Student: The target is a FeoA family protein from Eubacteriales: MVGTLVSGMMNEACKFEGTSDCSIKNLSEAEVDVEYTIKAIETDDEEMKSFLFTLGCYEGEKVTVISVLAENYVISVKDARYSIDLELAQAISV

The starting nanobody is: QVQLVETGGGLVQPGGSLRLSCTASGFKVGDNLMTWYRQAPGKQRELVAVIAGKSGRINYTDSVRGRFTISRDNTKNMVYLQMNSLKPEDTAVYYCNVAGSDSWGQGTQVTVSS

Structure prediction before any mutation:
Amino acid sequence: MVGTLVSGMMNEACKFEGTSDCSIKNLSEAEVDVEYTIKAIETDDEEMKSFLFTLGCYEGEKVTVISVLAENYVISVKDARYSIDLELAQAISV
Amino acid sequence: QVQLVETGGGLVQPGGSLRLSCTASGFKVGDNLMTWYRQAPGKQRELVAVIAGKSGRINYTDSVRGRFTISRDNTKNMVYLQMNSLKPEDTAVYYCNVAGSDSWGQGTQVTVSS
Repeated sequence: MVGTLVSGMMNEACKFEGTSDCSIKNLSEAEVDVEYTIKAIETDDEEMKSFLFTLGCYEGEKVTVISVLAENYVISVKDARYSIDLELAQAISV
Repeated sequence: QVQLVETGGGLVQPGGSLRLSCTASGFKVGDNLMTWYRQAPGKQRELVAVIAGKSGRINYTDSVRGRFTISRDNTKNMVYLQMNSLKPEDTAVYYCNVAGSDSWGQGTQVTVSS
């Protein structure tokens, strides 16, 4: 059975599986409308970490990128939508 | 000792505006991540707006984006929430807070009704 690369093949961006198991480093590389699970908030900036925590972005939470325009990422987390910049998206390890 | 006092709430018609004020003591608002939350009867407290101390980054919950503006005056140690185009669903008690604190003020009631 060939369901290999998967219909969920959001695109050729998912090199091997085409599912949420794509090998990306952080949310800035995320495919739109694909749900990821946050592994960590990767930054030495404690304020940035607190800012993301306030939005509900912490280890174990589910996050989805709804749209990207330039370096503005609209994300969905805990059933709420927020707009974050590239630097914040890069801090969200998935 | 951290204290937060919210003022500026009231009764307003749909489409109206209000400006909430938060007077902080015991810490500097300009050095801290400051938030506005709201709580309607029978619901959980929800984030409305946040402003980071150092970076000045701001975010809003989606339902208020474009209508509400968070700001601060570091010399007066105050945080503000300008609320425009108010809707009945904005009716709630509004609270300001500082990240990492369990100290809450009494809040200020905002009621949007015909």

Where do they meet?

Tutor: On the target's helices and strands, where hydrophobic Phe51, Leu55, Tyr82 and Leu88 lie alongside acidic Glu47, Asp85 and Glu87. The binder uses CDR2, Leu33 of CDR1 and some framework residues, numbered sequentially along the chain. All structures and binding effects here are predictions from scoring modelled interfaces, not measurements.

Student: What does Gly53→Val do in the binder's CDR2?

Tutor: It is predicted to bind more tightly and becomes the running best. Both residues make a backbone hydrogen bond to target Glu47, so the contacts don't explain the gain. Valine may restrict the loop's flexibility.

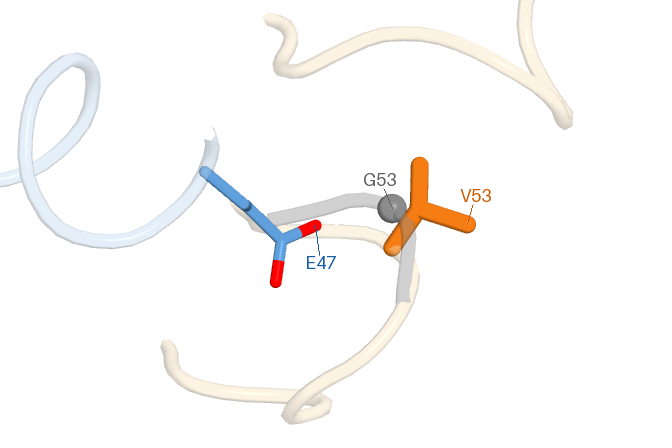
Gly53→Val beside Glu47, with the old side chain gray, the new one orange and target residues blue. In every panel, a dashed line is a polar contact in that particular model; the description keeps to bonds found in a majority of the models.

Student: And Arg57→Asn, in the same loop?

Tutor: Predicted binding is far weaker, so Arg57 stays. Arginine packs against target Phe51 and Leu88 and forms salt bridges with Asp85 and Glu87. With short, neutral asparagine no reliable pose emerges, perhaps because it cannot do both jobs.

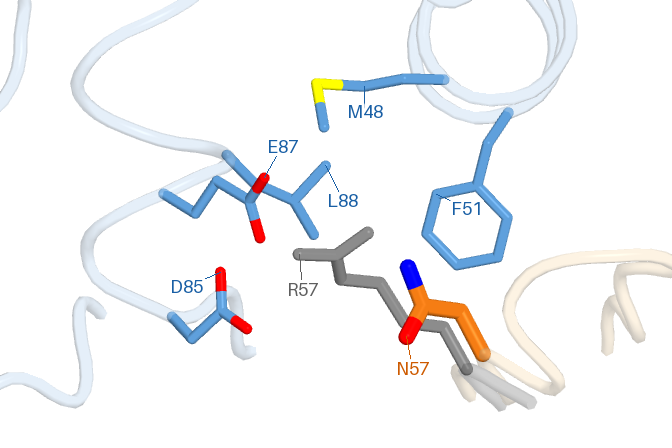
Arg57→Asn with target Met48, Phe51, Asp85, Glu87 and Leu88.

Student: What about Arg57→Thr?

Tutor: This too is predicted to bind far more weakly, and its placement is uncertain. Threonine offers a methyl group and a hydroxyl, but lacks arginine's reach and charge.

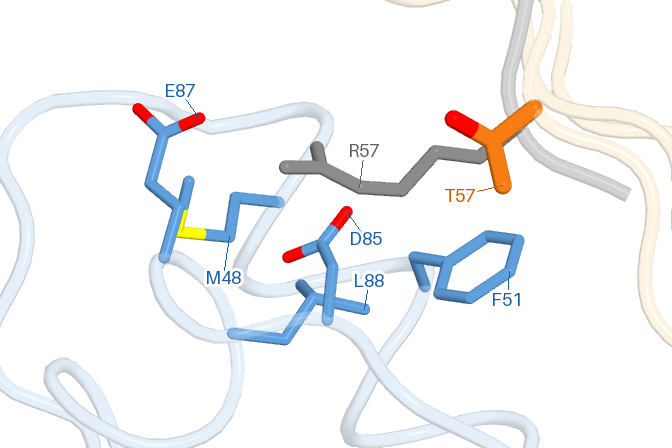
Arg57→Thr laid onto the earlier design's pose, with target Phe51, Asp85, Glu87 and Leu88.

Student: How does Val50→Leu with Ser55→Gly fare in CDR2?

Tutor: The pair is expected to bind much more weakly and is dropped. Val50 rests on target Phe51 and Thr54, while Ser55 hydrogen-bonds to Glu47. Leucine might crowd the surface and glycine might loosen the loop, but the variant has no dependable pose and the effects can't be separated.

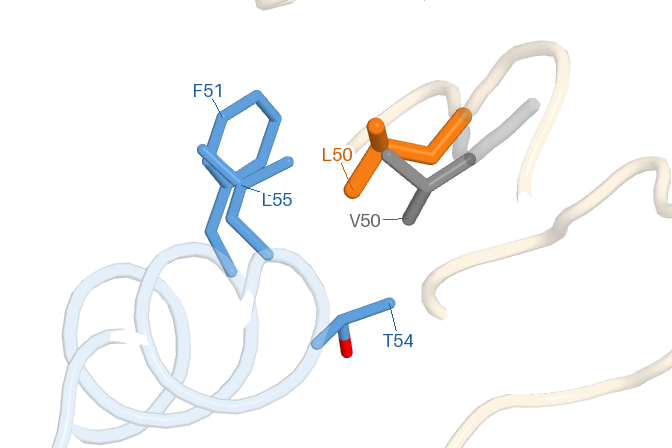
Val50→Leu with target Phe51, Thr54 and Leu55.

Student: What happens with Ser55→Lys?

Tutor: Tighter binding is predicted, making this the running best. Serine's hydrogen bonds to target Glu47 give way to a salt bridge with Glu87. Binder Lys54 also gains a salt bridge to target Asp45, although Asn59 loses contact with target Phe51. Added positive charge plausibly suits this acidic surface.

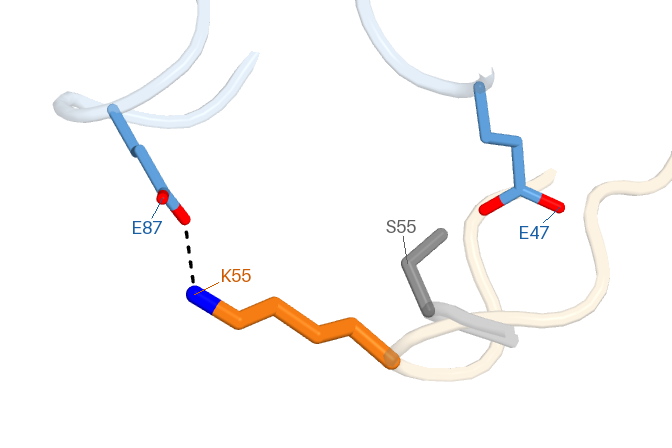
Ser55→Lys with target Glu47 and Glu87.

Student: Suppose Leu33→Ser is combined with Val53→Trp?

Tutor: That variant is predicted to bind far more weakly, with no settled pose. Leu33 lies against target Ser50 and Phe51, which small, polar serine would probably cover poorly. Tryptophan adds considerable bulk where Val53's backbone bonds to Glu47. Either could be responsible.

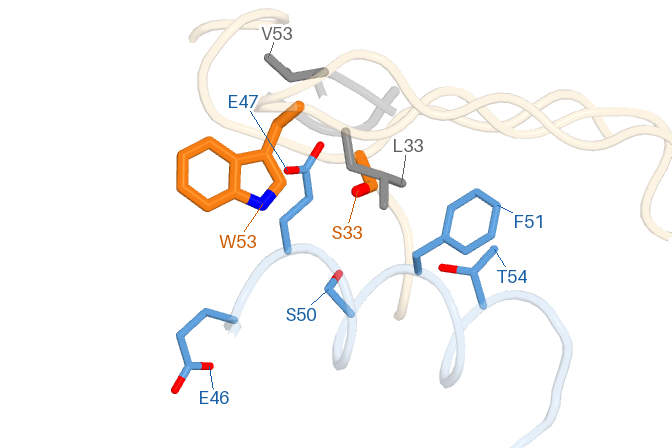
Leu33→Ser and Val53→Trp with target Glu47, Ser50, Phe51 and Thr54.

Student: And Val53→Lys together with Arg57→Leu?

Tutor: Modelled binding is much weaker. Lys53 keeps the backbone bond to target Glu47 and packs against it. Leu57 still touches Phe51 and Leu88 but cannot form salt bridges with Asp85 and Glu87, and binder Lys55 loses its bridge too. The lost charge pairing is a likely cause, though this variant doesn't isolate it.

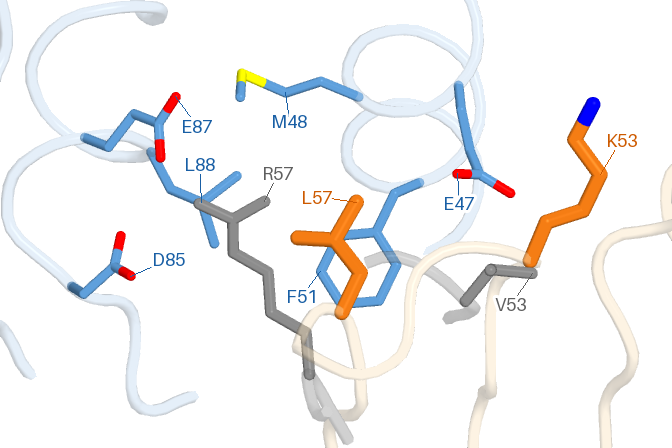
Val53→Lys and Arg57→Leu with target Glu47, Phe51, Asp85, Glu87 and Leu88.

Student: What does Lys28→Arg do in CDR1?

Tutor: Predicted binding is essentially unchanged, and Lys28 remains in the running best. The charge is conserved, and neither side chain makes a lasting contact with the target.

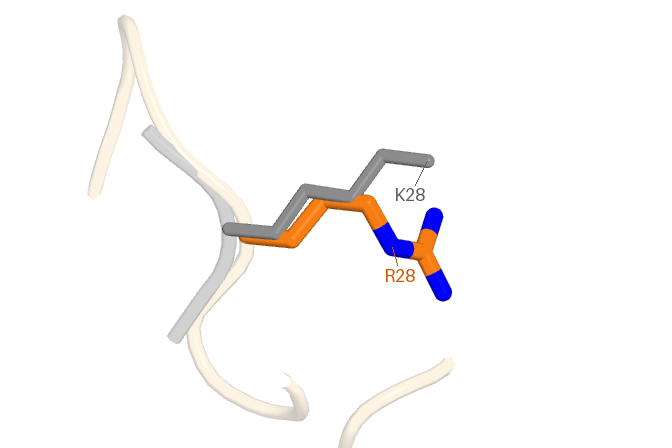
Lys28→Arg, with no target residue close enough to draw.

Student: How about Leu33→Ile with Val53→Gly?

Tutor: Together they are predicted to bind far more weakly, and the binder cannot be placed with confidence. Isoleucine changes the shape presented to target Ser50 and Phe51, while glycine undoes the earlier gain beside Glu47. Both may contribute.

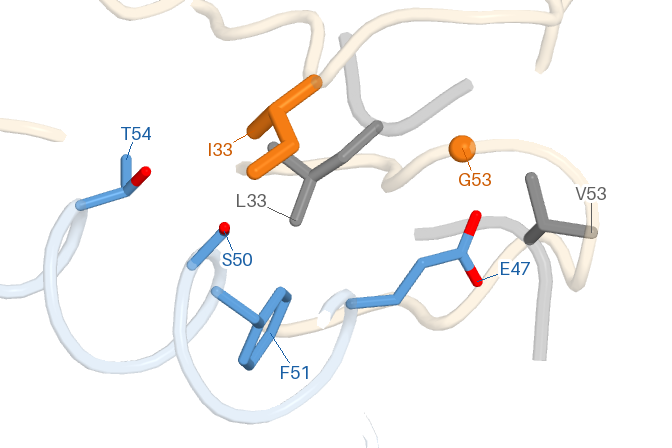
Leu33→Ile and Val53→Gly with target Glu47, Ser50, Phe51 and Thr54.

Student: And Leu33→Ile with Lys55→Arg?

Tutor: Much weaker binding is again predicted. Ile33 keeps the contacts with target Ser50 and Phe51 and adds Glu47, while Arg55 preserves the salt bridge to Glu87. Binder Lys54 and Asp62 lose their packing on target Asp45 and Ala80, respectively. These modest shifts don't explain so large a drop.

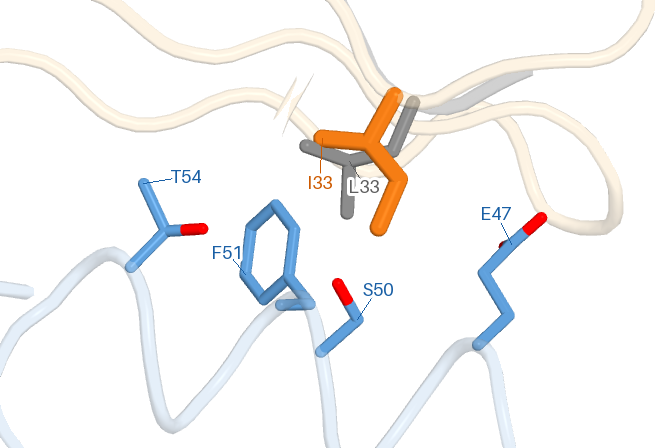
Leu33→Ile with target Glu47, Ser50, Phe51 and Thr54.

Student: What comes of Lys28→Arg with Leu33→Val?

Tutor: This variant is predicted to bind more tightly, and both mutations enter the running best. Arg28 has no steady contact and made no difference alone, so Val33 probably deserves the credit. It touches target Glu47 as well as Ser50 and Phe51. Yet isoleucine did the same, and the Asp45 and Ala80 packing disappears here too. Valine's smaller size may fit better, but the contacts can't establish that.

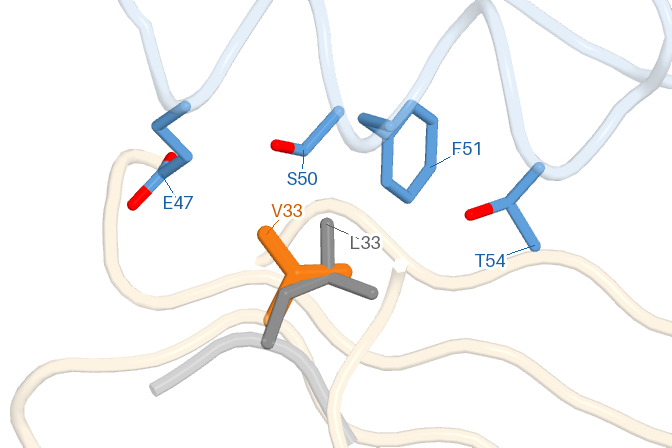
Leu33→Val with target Glu47, Ser50, Phe51 and Thr54.

Student: What if Val33→His is paired with Val50→Tyr?

Tutor: The pair is expected to bind far more weakly, and no trustworthy pose is found. Both valines sit against target Phe51, so larger, more polar rings could crowd that helix. Their individual effects are unknown.

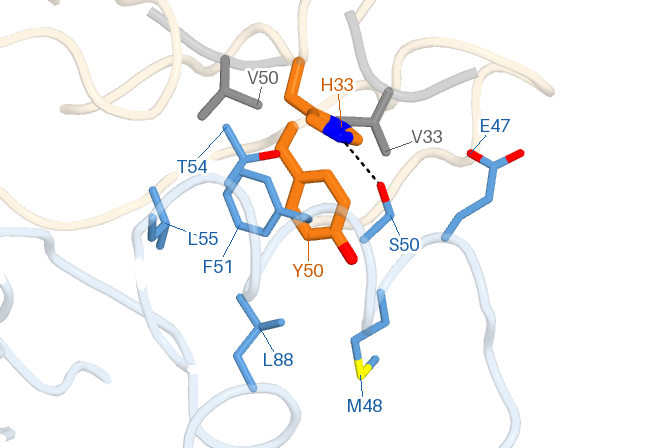
Val33→His and Val50→Tyr with target Glu47, Ser50, Phe51, Thr54 and Leu55.

Student: And Arg57→Leu by itself?

Tutor: It is predicted to bind much more weakly. Leucine retains the packing on target Phe51 and Leu88 but gives up the salt bridges to Asp85 and Glu87. Other contacts shift, with binder Val33 leaving target Glu47 and Phe51. Hydrophobic contact alone seems insufficient at 57, which points to arginine's charge.

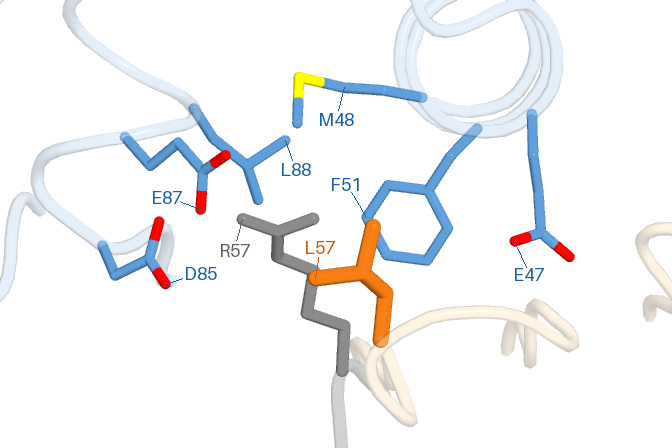
Arg57→Leu with target Phe51, Asp85, Glu87 and Leu88.

Student: How does Arg57→Gln with Asn59→Tyr turn out?

Tutor: Predicted binding is far weaker, and the pose is unresolved. Glutamine lacks the charge for arginine's salt bridges. Binder Asn59 packs against target Leu55 and Tyr82 and hydrogen-bonds to the Ser83 backbone, which tyrosine may disrupt. Replacing Arg57 could suffice, so this says little about position 59.

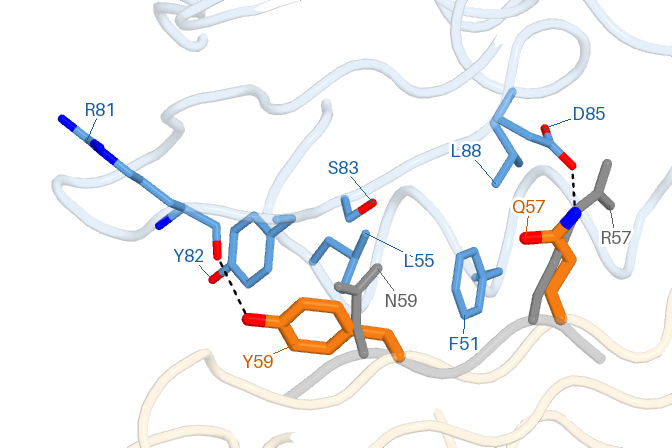
Arg57→Gln and Asn59→Tyr with target Phe51, Leu55, Tyr82, Ser83 and Asp85.

Student: What about Lys55→Glu?

Tutor: The charge reversal is predicted to bind far more weakly. The salt bridge to target Glu87 vanishes, and Glu55 finds no stable partner. Binder Lys54 also loses its bridge to target Asp45 and its packing on Glu47. Repulsion from the acidic surface is a reasonable explanation.

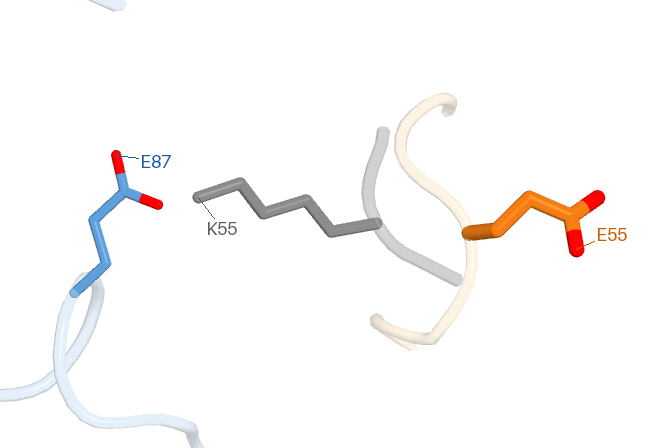
Lys55→Glu with target Glu87.

Student: And Val53→Gly alone?

Tutor: Much weaker binding is predicted, with no convincing pose, so Val53 stays. Its contact with target Glu47 is through the backbone, which again suggests a role in loop shape. The starting design does have a pose with glycine, so the cost may depend on the other mutations.

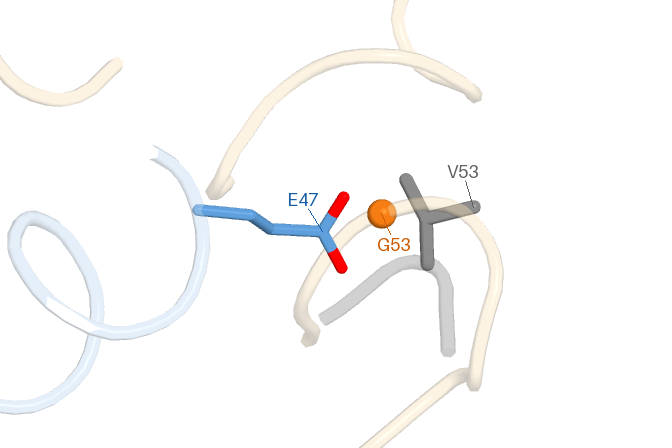
Val53→Gly beside target Glu47.

Student: Which design comes out best overall?

Tutor: The one carrying Lys28→Arg, Leu33→Val, Gly53→Val and Ser55→Lys. It has a confidently modelled interface and is predicted to bind far more tightly than the start: QVQLVETGGGLVQPGGSLRLSCTASGFRVGDNVMTWYRQAPGKQRELVAVIAVKKGRINYTDSVRGRFTISRDNTKNMVYLQMNSLKPEDTAVYYCNVAGSDSWGQGTQVTVSS

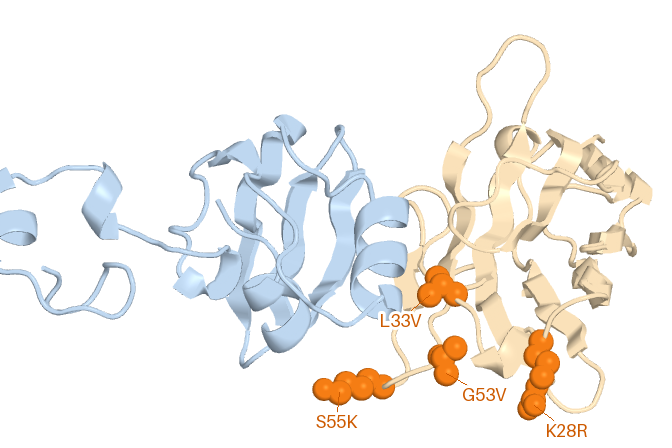
The final complex, with the target pale blue, the binder pale orange and side chains that differ from the start as orange spheres.

Student: So what does this target want from a binder?

Tutor: The predictions favor compact hydrophobic side chains around target Phe51 and positive charges facing the acidic residues nearby. Binder Arg57 supplies both packing and charge, lying on Phe51 and Leu88 while pairing with Asp85 and Glu87. Lys55 also pairs with Glu87, and Lys54 with Asp45. Valine is favored at 33 and 50 against the helix, and at 53, where it may steady the loop beside Glu47.

Binder Leu47 and Asn59 cover target Tyr82, while Asp62 and Arg65 hydrogen-bond to the backbone of target Arg81, though none is varied alone. Position 28 accepts lysine or arginine.

The predictions argue against a neutral residue at 57, an acidic one at 55 and glycine at 53. They also discourage extra bulk at 33, 50 or 53, with less certainty, because that evidence comes mostly from paired mutations.